Designing a minibinder for a DUF4398 domain

The binder covers a mostly helical surface of a DUF4398 domain-containing protein from a Phycisphaerae bacterium, where a polar turn lies beside a mix of acidic and nonpolar side chains. Every structure and binding outcome described here is computed rather than measured.

Target sequence: MPRLSCALIPLTLVMVLTGCQSNEAFQASLRSASNDISNGRLDSARLTLNEANSLASGAVEHQKVADLNAVINGAEAMIDGRPEAAASAWSSVKDSRLRQQIEHEAEVMGINLKSNHQEDAR

Starting binder, 68 residues: MEPRFELSPRQLERLRRNPRFRERSASVRSPEEFARVLPLILGLSYARAPGFPEAARRFFEEWRRAER

Predicted structure:
Amino acid sequence: MPRLSCALIPLTLVMVLTGCQSNEAFQASLRSASNDISNGRLDSARLTLNEANSLASGAVEHQKVADLNAVINGAEAMIDGRPEAAASAWSSVKDSRLRQQIEHEAEVMGINLKSNHQEDAR
Amino acid sequence: MEPRFELSPRQLERLRRNPRFRERSASVRSPEEFARVLPLILGLSYARAPGFPEAARRFFEEWRRAER
Repeated sequence: MPRLSCALIPLTLVMVLTGCQSNEAFQASLRSASNDISNGRLDSARLTLNEANSLASGAVEHQKVADLNAVINGAEAMIDGRPEAAASAWSSVKDSRLRQQIEHEAEVMGINLKSNHQEDAR
Repeated sequence: MEPRFELSPRQLERLRRNPRFRERSASVRSPEEFARVLPLILGLSYARAPGFPEAARRFFEEWRRAER
């Protein structure tokens, strides 16, 4: 069942985003939020990301929080049946590995992640 | 005590009004089929979340009971 392997990659990459940082409280908050996102607990994830953002000490860590909030915003839009809003939220993710995984998942779900930003210049 | 997949009552209410959910769920006849359809609506990774099949079954039963 090859498609199951592809579905696991986004969860694993989100967990890996916490590596290499010296701020262990920040990293633990990111892992906790990532786990909540993976389990559909989007309200808990957002609260944990607020805490992570208060612990973030620079632009890189703030961007990691922003990326996970964008993932949550897209997941919320999917609950509402607004795939264009989900695509917009997910297209704002800047981490390239996370974005590639989101693009794969969106394609299977029939969601067009057309970049409206010229920064994606291929 | 690892978190299990769960949608809050507010999220479930919003999902019931979701036109995409309504269309894809209209022909679903079993909790097992529902568990395969939900990830296509919500996110493919949810299919592998701990407790997802049981949460999907509970939602399917509640949703079918609330059907007029």

All edits are to the binder. Each variant is made from and compared with the reference, the best design so far, which is initially the starting binder.

Variant 1 carries Arg14Leu, Leu40Met and Arg48Gln. Arg14, in helix 1, forms salt bridges with target Glu76 and Asp80. Leu40, in helix 3, grazes target Met109, and loop residue Arg48 has no lasting contact. Are these edits likely to harm binding?

Prediction: Yes, likely very harmful. No reliable pose emerges. Leucine cannot pair with the acidic residues, a plausible cause, although the edits are not tested separately.

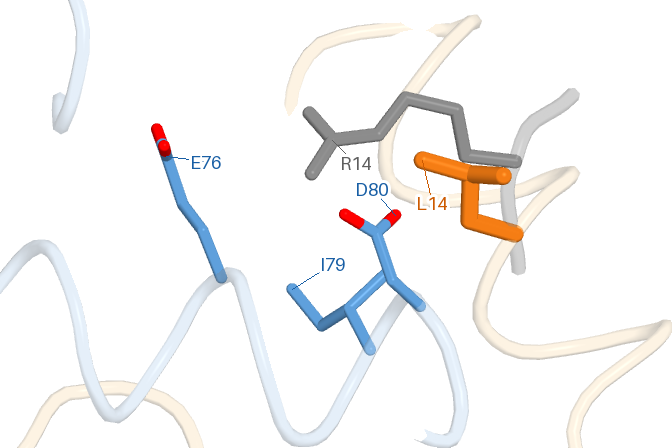
Arg14Leu, with the old side chain gray, the new one orange, and target Glu76, Ile79 and Asp80 blue. Each close-up shows one of several predicted models, with close polar atoms joined by dashes; only those that persist from model to model count as bonds in the text.

Variant 2 makes the loop edits Pro3Glu and Tyr46Met. Pro3 rests against target Arg41, and Tyr46 against target Ser38 and Gly40. Do they bring about stronger binding than the reference's?

Prediction: No, binding weakens greatly, and the binder's placement becomes uncertain. Flexible methionine may be a poor substitute for a flat ring lying across the target's turn.

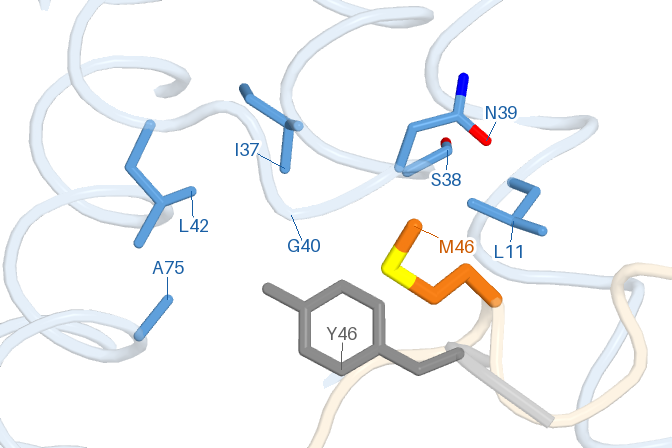
Tyr46Met, laid onto the reference pose near target Ser38, Asn39 and Gly40.

Variant 3 has Ser27Gly and Leu44Pro, both in loops. Ser27 makes no steady contact, while Leu44 lies against target Glu105, Val108 and Met109. Would you expect the pair to destabilise the complex?

Prediction: No, stability likely stays about the same, and the reference is kept. Pro44 touches the same residues, suggesting that its nonpolar ring can stand in for leucine.

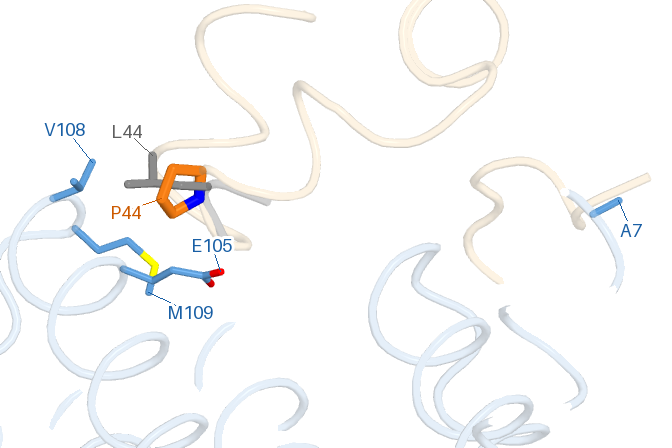
Leu44Pro beside target Glu105, Val108 and Met109.

Variant 4 combines Arg20Ser, Tyr46His and Ala49Gln. Arg20, in helix 2, hydrogen-bonds to the backbone of target Met109. Tyr46 covers the turn, and nearby Ala49 touches target Asn39. Could these edits give a tighter hold?

Prediction: No, a much looser hold, with no dependable pose. Histidine is smaller and more polar than tyrosine, which may matter, but either other edit could contribute.

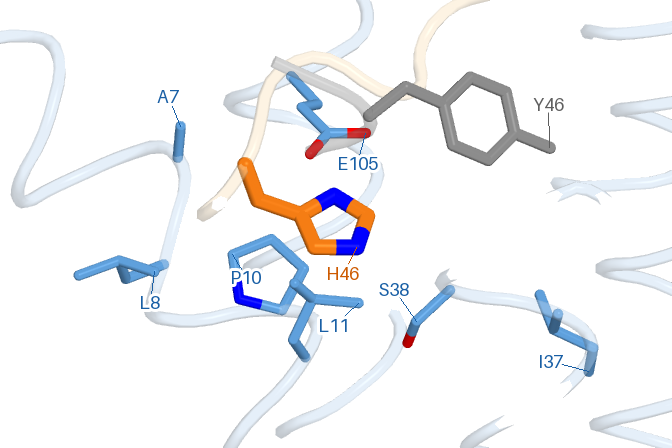
Tyr46His, laid onto the reference pose near target Ile37, Ser38 and Glu105.

Variant 5 introduces Pro3Arg, Ser45Tyr and Tyr46Phe. Pro3 and Tyr46 meet the target's turn, and loop residue Ser45 brushes target Glu105. Were the binder to carry these, how would it fare?

Prediction: Likely worse than the reference, without a trustworthy pose. Possible causes include the lost hydroxyl at 46, added bulk at 45, and repulsion between binder Arg3 and target Arg41.

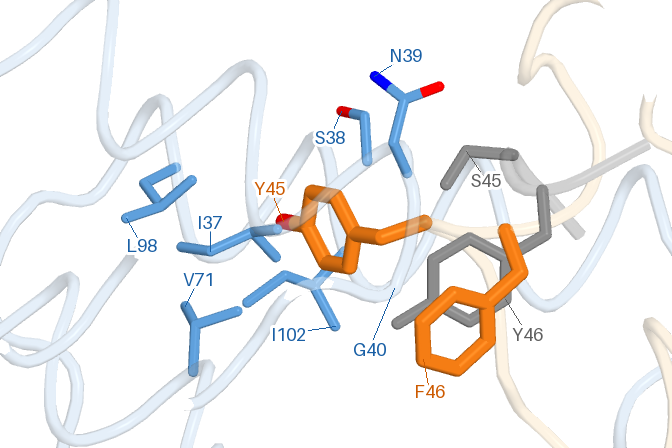
Tyr46Phe and Ser45Tyr with target Ser38, Gly40, Val71 and Ile102.

Variant 6 pairs Phe5Arg with Tyr46Asp. Phe5, in the opening loop, leans on target Asn39, between the residues that Tyr46 covers. Is this likely to harm binding?

Prediction: Yes, likely very harmful, and the pose is unresolved. Replacing both rings with charged groups probably sacrifices packing and makes the surface costlier to bury.

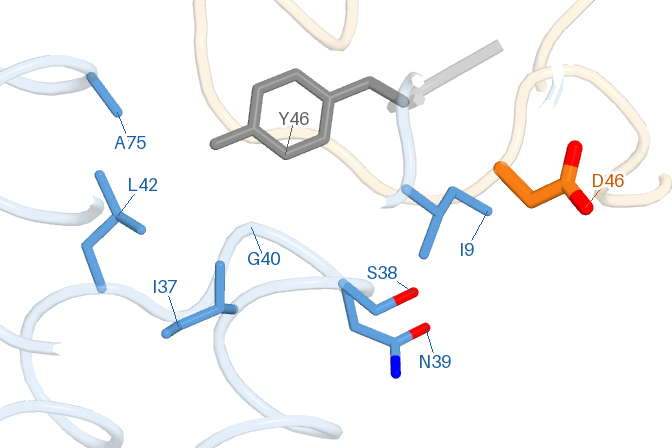
Tyr46Asp with target Ile37, Ser38, Asn39 and Gly40.

Variant 7 carries Pro3Glu, Leu12Lys and Leu44Pro. Pro3 touches target Arg41, Leu12 in helix 1 has no steady contact, and Leu44 meets target Glu105, Val108 and Met109. Do these edits strengthen binding?

Prediction: Yes, much stronger binding results, and this becomes the reference. Glu3 only grazes target Asn35 and Asn39, Lys12 has no steady partner, and Pro44 keeps leucine's neighbours. Elsewhere, the backbone of binder Phe5 gains a hydrogen bond to target Asn39, and Tyr46 gains one to the backbone of target Ile37. Binder Leu15 settles against target Ile79 as binder Leu42 eases away. Better overall seating may explain the gain, but no single edit can be credited.

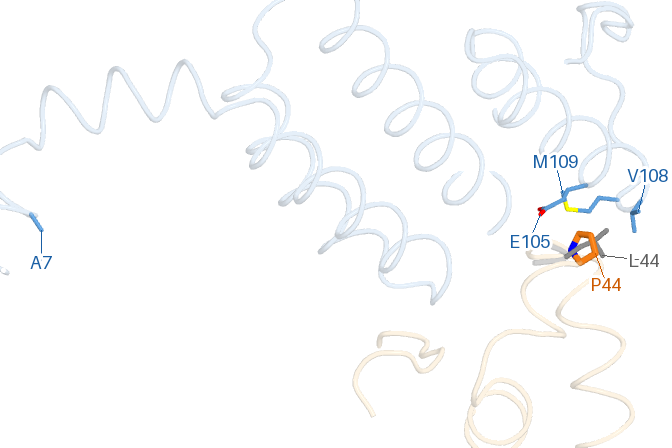
Leu44Pro with target Glu105, Val108 and Met109.

Variant 8 makes Pro44Leu and Ser45Asn. Pro44 sits on target Glu105, Val108 and Met109, and Ser45 skims that glutamate. Would you expect the edits to destabilise the complex?

Prediction: No, stability likely stays about the same, and neither edit is kept. Leu44 now reaches target Trp90, and Asn45 meets target Met109. Position 44 again appears to accept either leucine or proline.

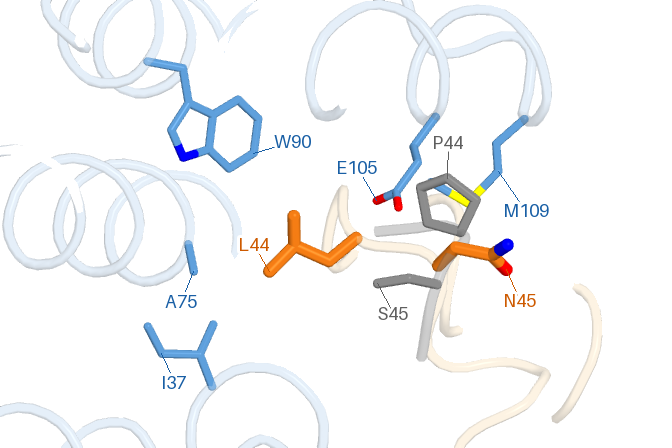
Pro44Leu and Ser45Asn near target Trp90, Glu105 and Met109, with the old binder laid onto the new pose.

Variant 9 has Phe5Gly, Arg20Ser and Leu40Glu. Phe5 covers target Asn39 and Gly40, Arg20 now lies against target Gly81 and Pro83, and Leu40 grazes target Met109. Could the hold tighten?

Prediction: No, a far looser hold. Gly5 still makes a backbone hydrogen bond but loses the packing, Ser20 disengages, and Glu40 remains marginal. Binder Arg4, Glu6 and Gln11 lose hydrogen bonds to the turn, so the ring at 5 may help position its neighbours.

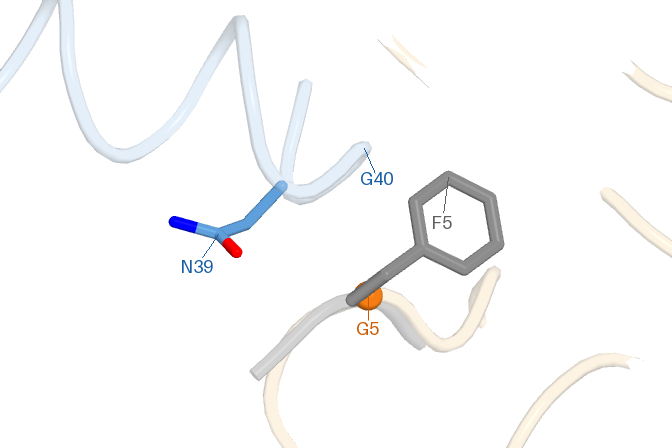
Phe5Gly beside target Asn39 and Gly40.

Variant 10 combines Glu3Asp, Phe5Gly and Arg14Phe. Glu3 lightly touches target Asn35 and Asn39, Phe5 covers the turn, and Arg14 pairs with target Glu76 and Asp80. How would a binder carrying these fare?

Prediction: Likely far worse than the reference, with no reliable pose. Losing the ring at 5 and the salt bridges at 14 probably undermines separate anchors at once.

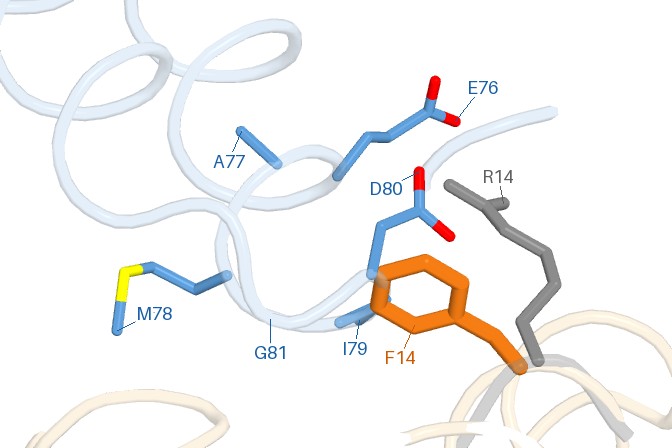
Arg14Phe, laid onto the reference pose near target Glu76, Ile79 and Asp80.

Variant 11 makes Leu40Ala and Leu42Val in helix 3. Both leucines brush target Met109, and binder Leu42 also brushes target Ile79. Is shortening them likely to harm binding?

Prediction: Yes, likely harmful. Both new residues make only light contacts, including with target Met78. The following loop changes partners, and Tyr46 loses its hydrogen bond to target Ile37. The leucines may help support that loop.

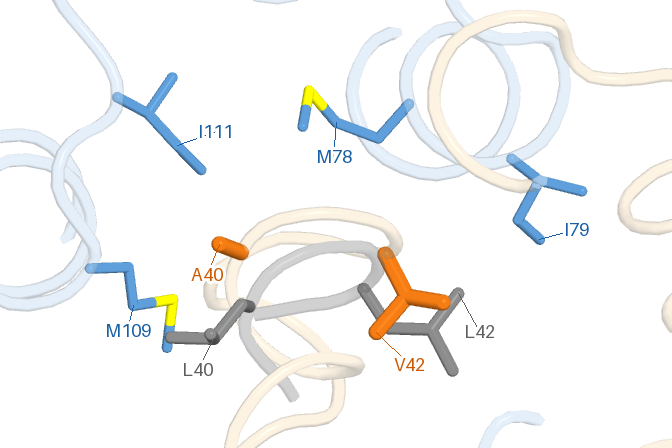
Leu40Ala and Leu42Val with target Met78, Ile79, Met109 and Ile111.

Variant 12 carries Glu2Lys, Leu15Val and Leu40Pro. The backbone of Glu2 hydrogen-bonds to target Arg41, Leu15 in helix 1 rests on target Ile79, and Leu40 skims target Met109. Does stronger binding result?

Prediction: No, binding weakens. Lys2 merely grazes target Asn35, while Val15 and Pro40 retain the old contacts. Binder Phe5 and Arg14 lose hydrogen bonds to target Asn39 and Glu76, respectively. Charge reversal near target Arg41, or proline straining helix 3, could be responsible.

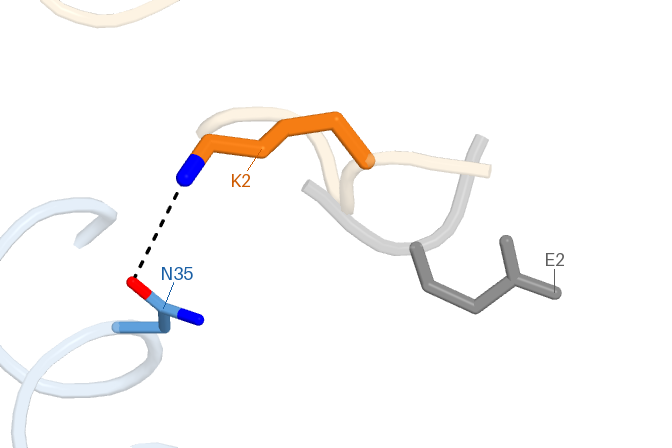
Glu2Lys near target Asn35, with the old binder laid onto the new pose.

Variant 13 places Pro53Ala, Ala55Glu and Phe60Tyr in helix 4, at positions with no steady target contact. Would you expect them to destabilise the complex?

Prediction: No, the complex is likely stabilised, and this becomes the reference. The new residues also stay off the target, so contacts do not explain the gain. A better-formed helix is one possibility.

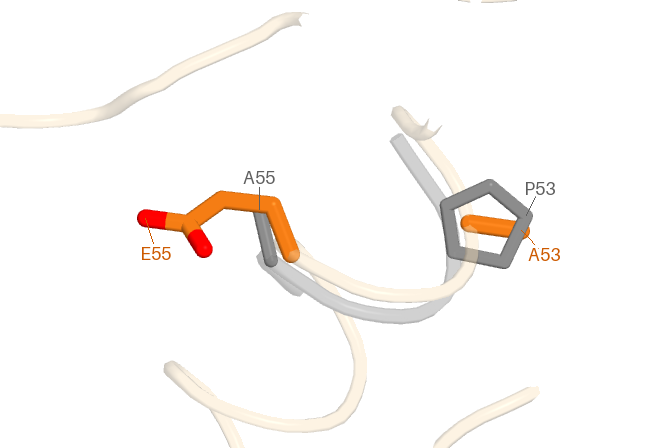
Pro53Ala and Ala55Glu, with no target residue close enough to draw.

Variant 14 pairs Glu2Pro with Ser45Leu. In this reference, Glu2 has no lasting contact, and Ser45 hydrogen-bonds to target Glu105. Could these edits give a tighter hold?

Prediction: Yes, a tighter hold, and both are carried forward. Pro2 has no steady partner, while Leu45 nestles among target Val71, Ala75, Trp90 and Ile102. Binder Pro44 gains target Trp90 and Ala106, and binder Arg10 forms a salt bridge with target Asp43. Filling a hydrophobic pocket plausibly outweighs the lost hydrogen bond, though Pro2 may contribute.

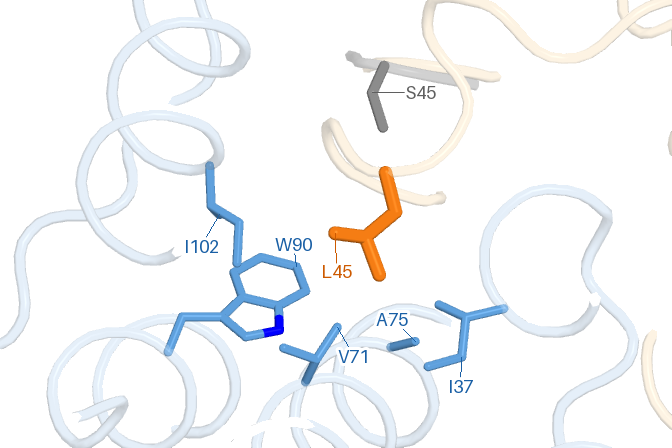
Ser45Leu among target Val71, Ala75, Trp90 and Ile102, with the old binder laid onto the new pose.

Variant 15 has Glu6Leu, Gln11Lys and Leu42Met. Glu6 bonds backbone to backbone with target Asn39. Gln11, in helix 1, hydrogen-bonds to the backbone of target Gly40 and touches target Ile79, which binder Leu42 grazes. How would this binder fare?

Prediction: Likely worse than the reference. Leu6 lies against target Gly40 and Arg41, and Lys11 and Met42 against target Ile79. Both hydrogen bonds disappear, as does Phe5's grip on the turn. The new packing apparently cannot compensate.

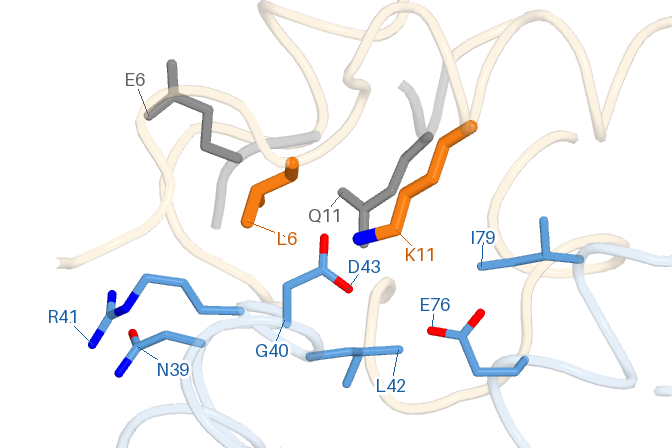
Gln11Lys and Glu6Leu with target Asn39, Gly40, Arg41 and Ile79.

Variant 16 introduces Arg4Gln, Glu6His and Pro39Val. Arg4 brushes target Asn39 and Arg41, Glu6 bonds to that asparagine's backbone, and Pro39 in helix 3 rests on target Met109. Are these edits likely to be harmful?

Prediction: Yes, likely very harmful. His6 preserves the backbone bond and Gln4 adds one to target Arg41, but Val39 scarcely reaches target Met109, and binder Pro44 leaves target Trp90 and Ala106. Proline at 39 may help seat this region, although its effect is not isolated.

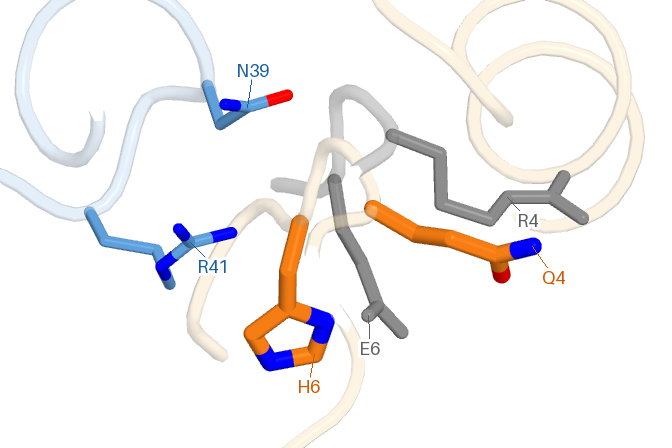
Glu6His and Arg4Gln beside target Asn39 and Arg41.

Variant 17 combines Arg14Met, Asn18Asp and Leu45Asn. Arg14 pairs with target Glu76 and Asp80, loop residue Asn18 hydrogen-bonds to the backbone of target Met78 and Ile79, and Leu45 fills the pocket. Would you expect the complex to be destabilised?

Prediction: Yes, likely severely, and no dependable pose remains. Each edit could hurt: methionine lacks the charge, aspartate cannot donate side-chain hydrogen bonds, and asparagine is too polar to suit the pocket.

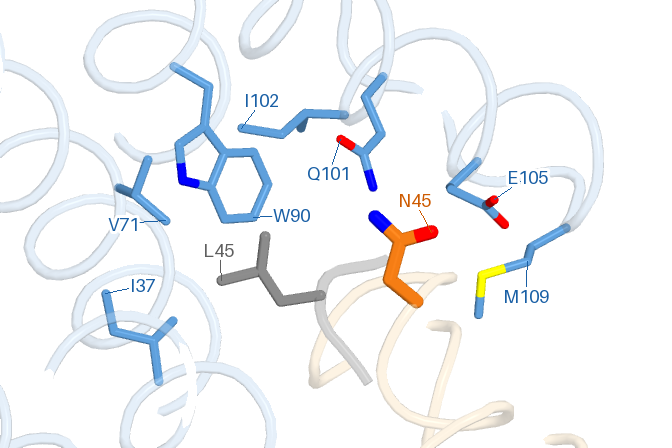
Leu45Asn, laid onto the reference pose near target Val71, Trp90 and Ile102.

Variant 18 carries Leu40Lys, Leu42Lys and Ala49Val. The leucines lightly touch the patch around target Met78, Ile79 and Met109, while Ala49 skims target Ser38 and Asn39. Could these edits tighten the hold?

Prediction: No, a much looser hold, in a shifted pose. Lys40 stays peripheral, Lys42 meets target Ile79, and Val49 meets target Asn39. Binder Phe5 and Arg20 lose packing. Charges beside this nonpolar patch may displace helix 3.

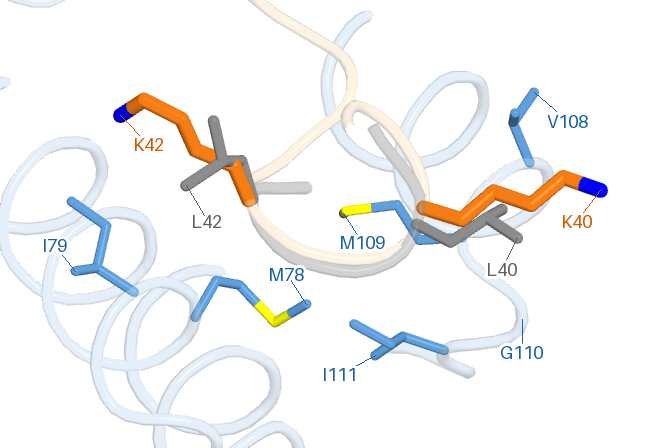
Leu40Lys and Leu42Lys with target Met78, Ile79, Val108 and Met109.

The best design overall is variant 14, predicted to bind far better than the start, with a confidently modelled interface. It carries Glu2Pro, Pro3Glu, Leu12Lys, Leu44Pro, Ser45Leu, Pro53Ala, Ala55Glu and Phe60Tyr.

Final sequence: MPERFELSPRQKERLRRNPRFRERSASVRSPEEFARVLPLILGPLYARAPGFAEEARRFYEEWRRAER

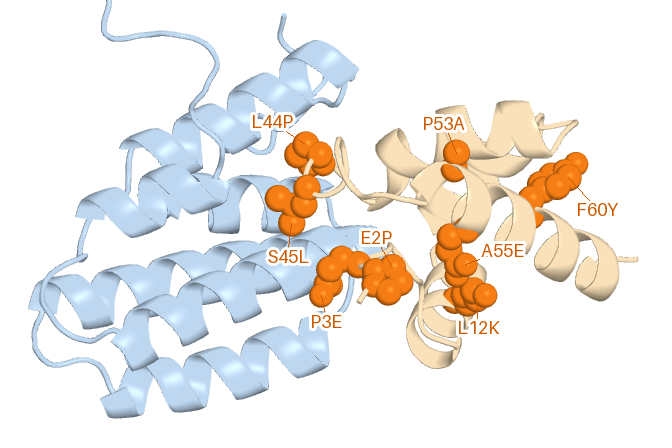
The final complex, with the target pale blue, the binder pale orange, and side chains that differ from the start as orange spheres.

At the target's turn, from Ser38 to Arg41, the predictions favor the rings of binder Phe5 and Tyr46, supported by hydrogen bonds from Gln11 and the backbone of Glu6. Around target Glu76 to Asp80, they favor a positive arginine at binder position 14, a nonpolar leucine at 15 and a hydrogen-bond donor at 18. Near target Trp90, they favor leucine at 45 and proline at 39, with proline or leucine at 44. Binder Glu3, Arg10 and Arg48 add modelled salt bridges to target Arg41, Asp43 and Glu105, respectively.

The predictions argue against replacing Tyr46, removing the ring at 5 or the charge at 14, and shrinking or charging the binder's leucines at 40 and 42. Because every variant combines edits, each of these preferences remains an inference.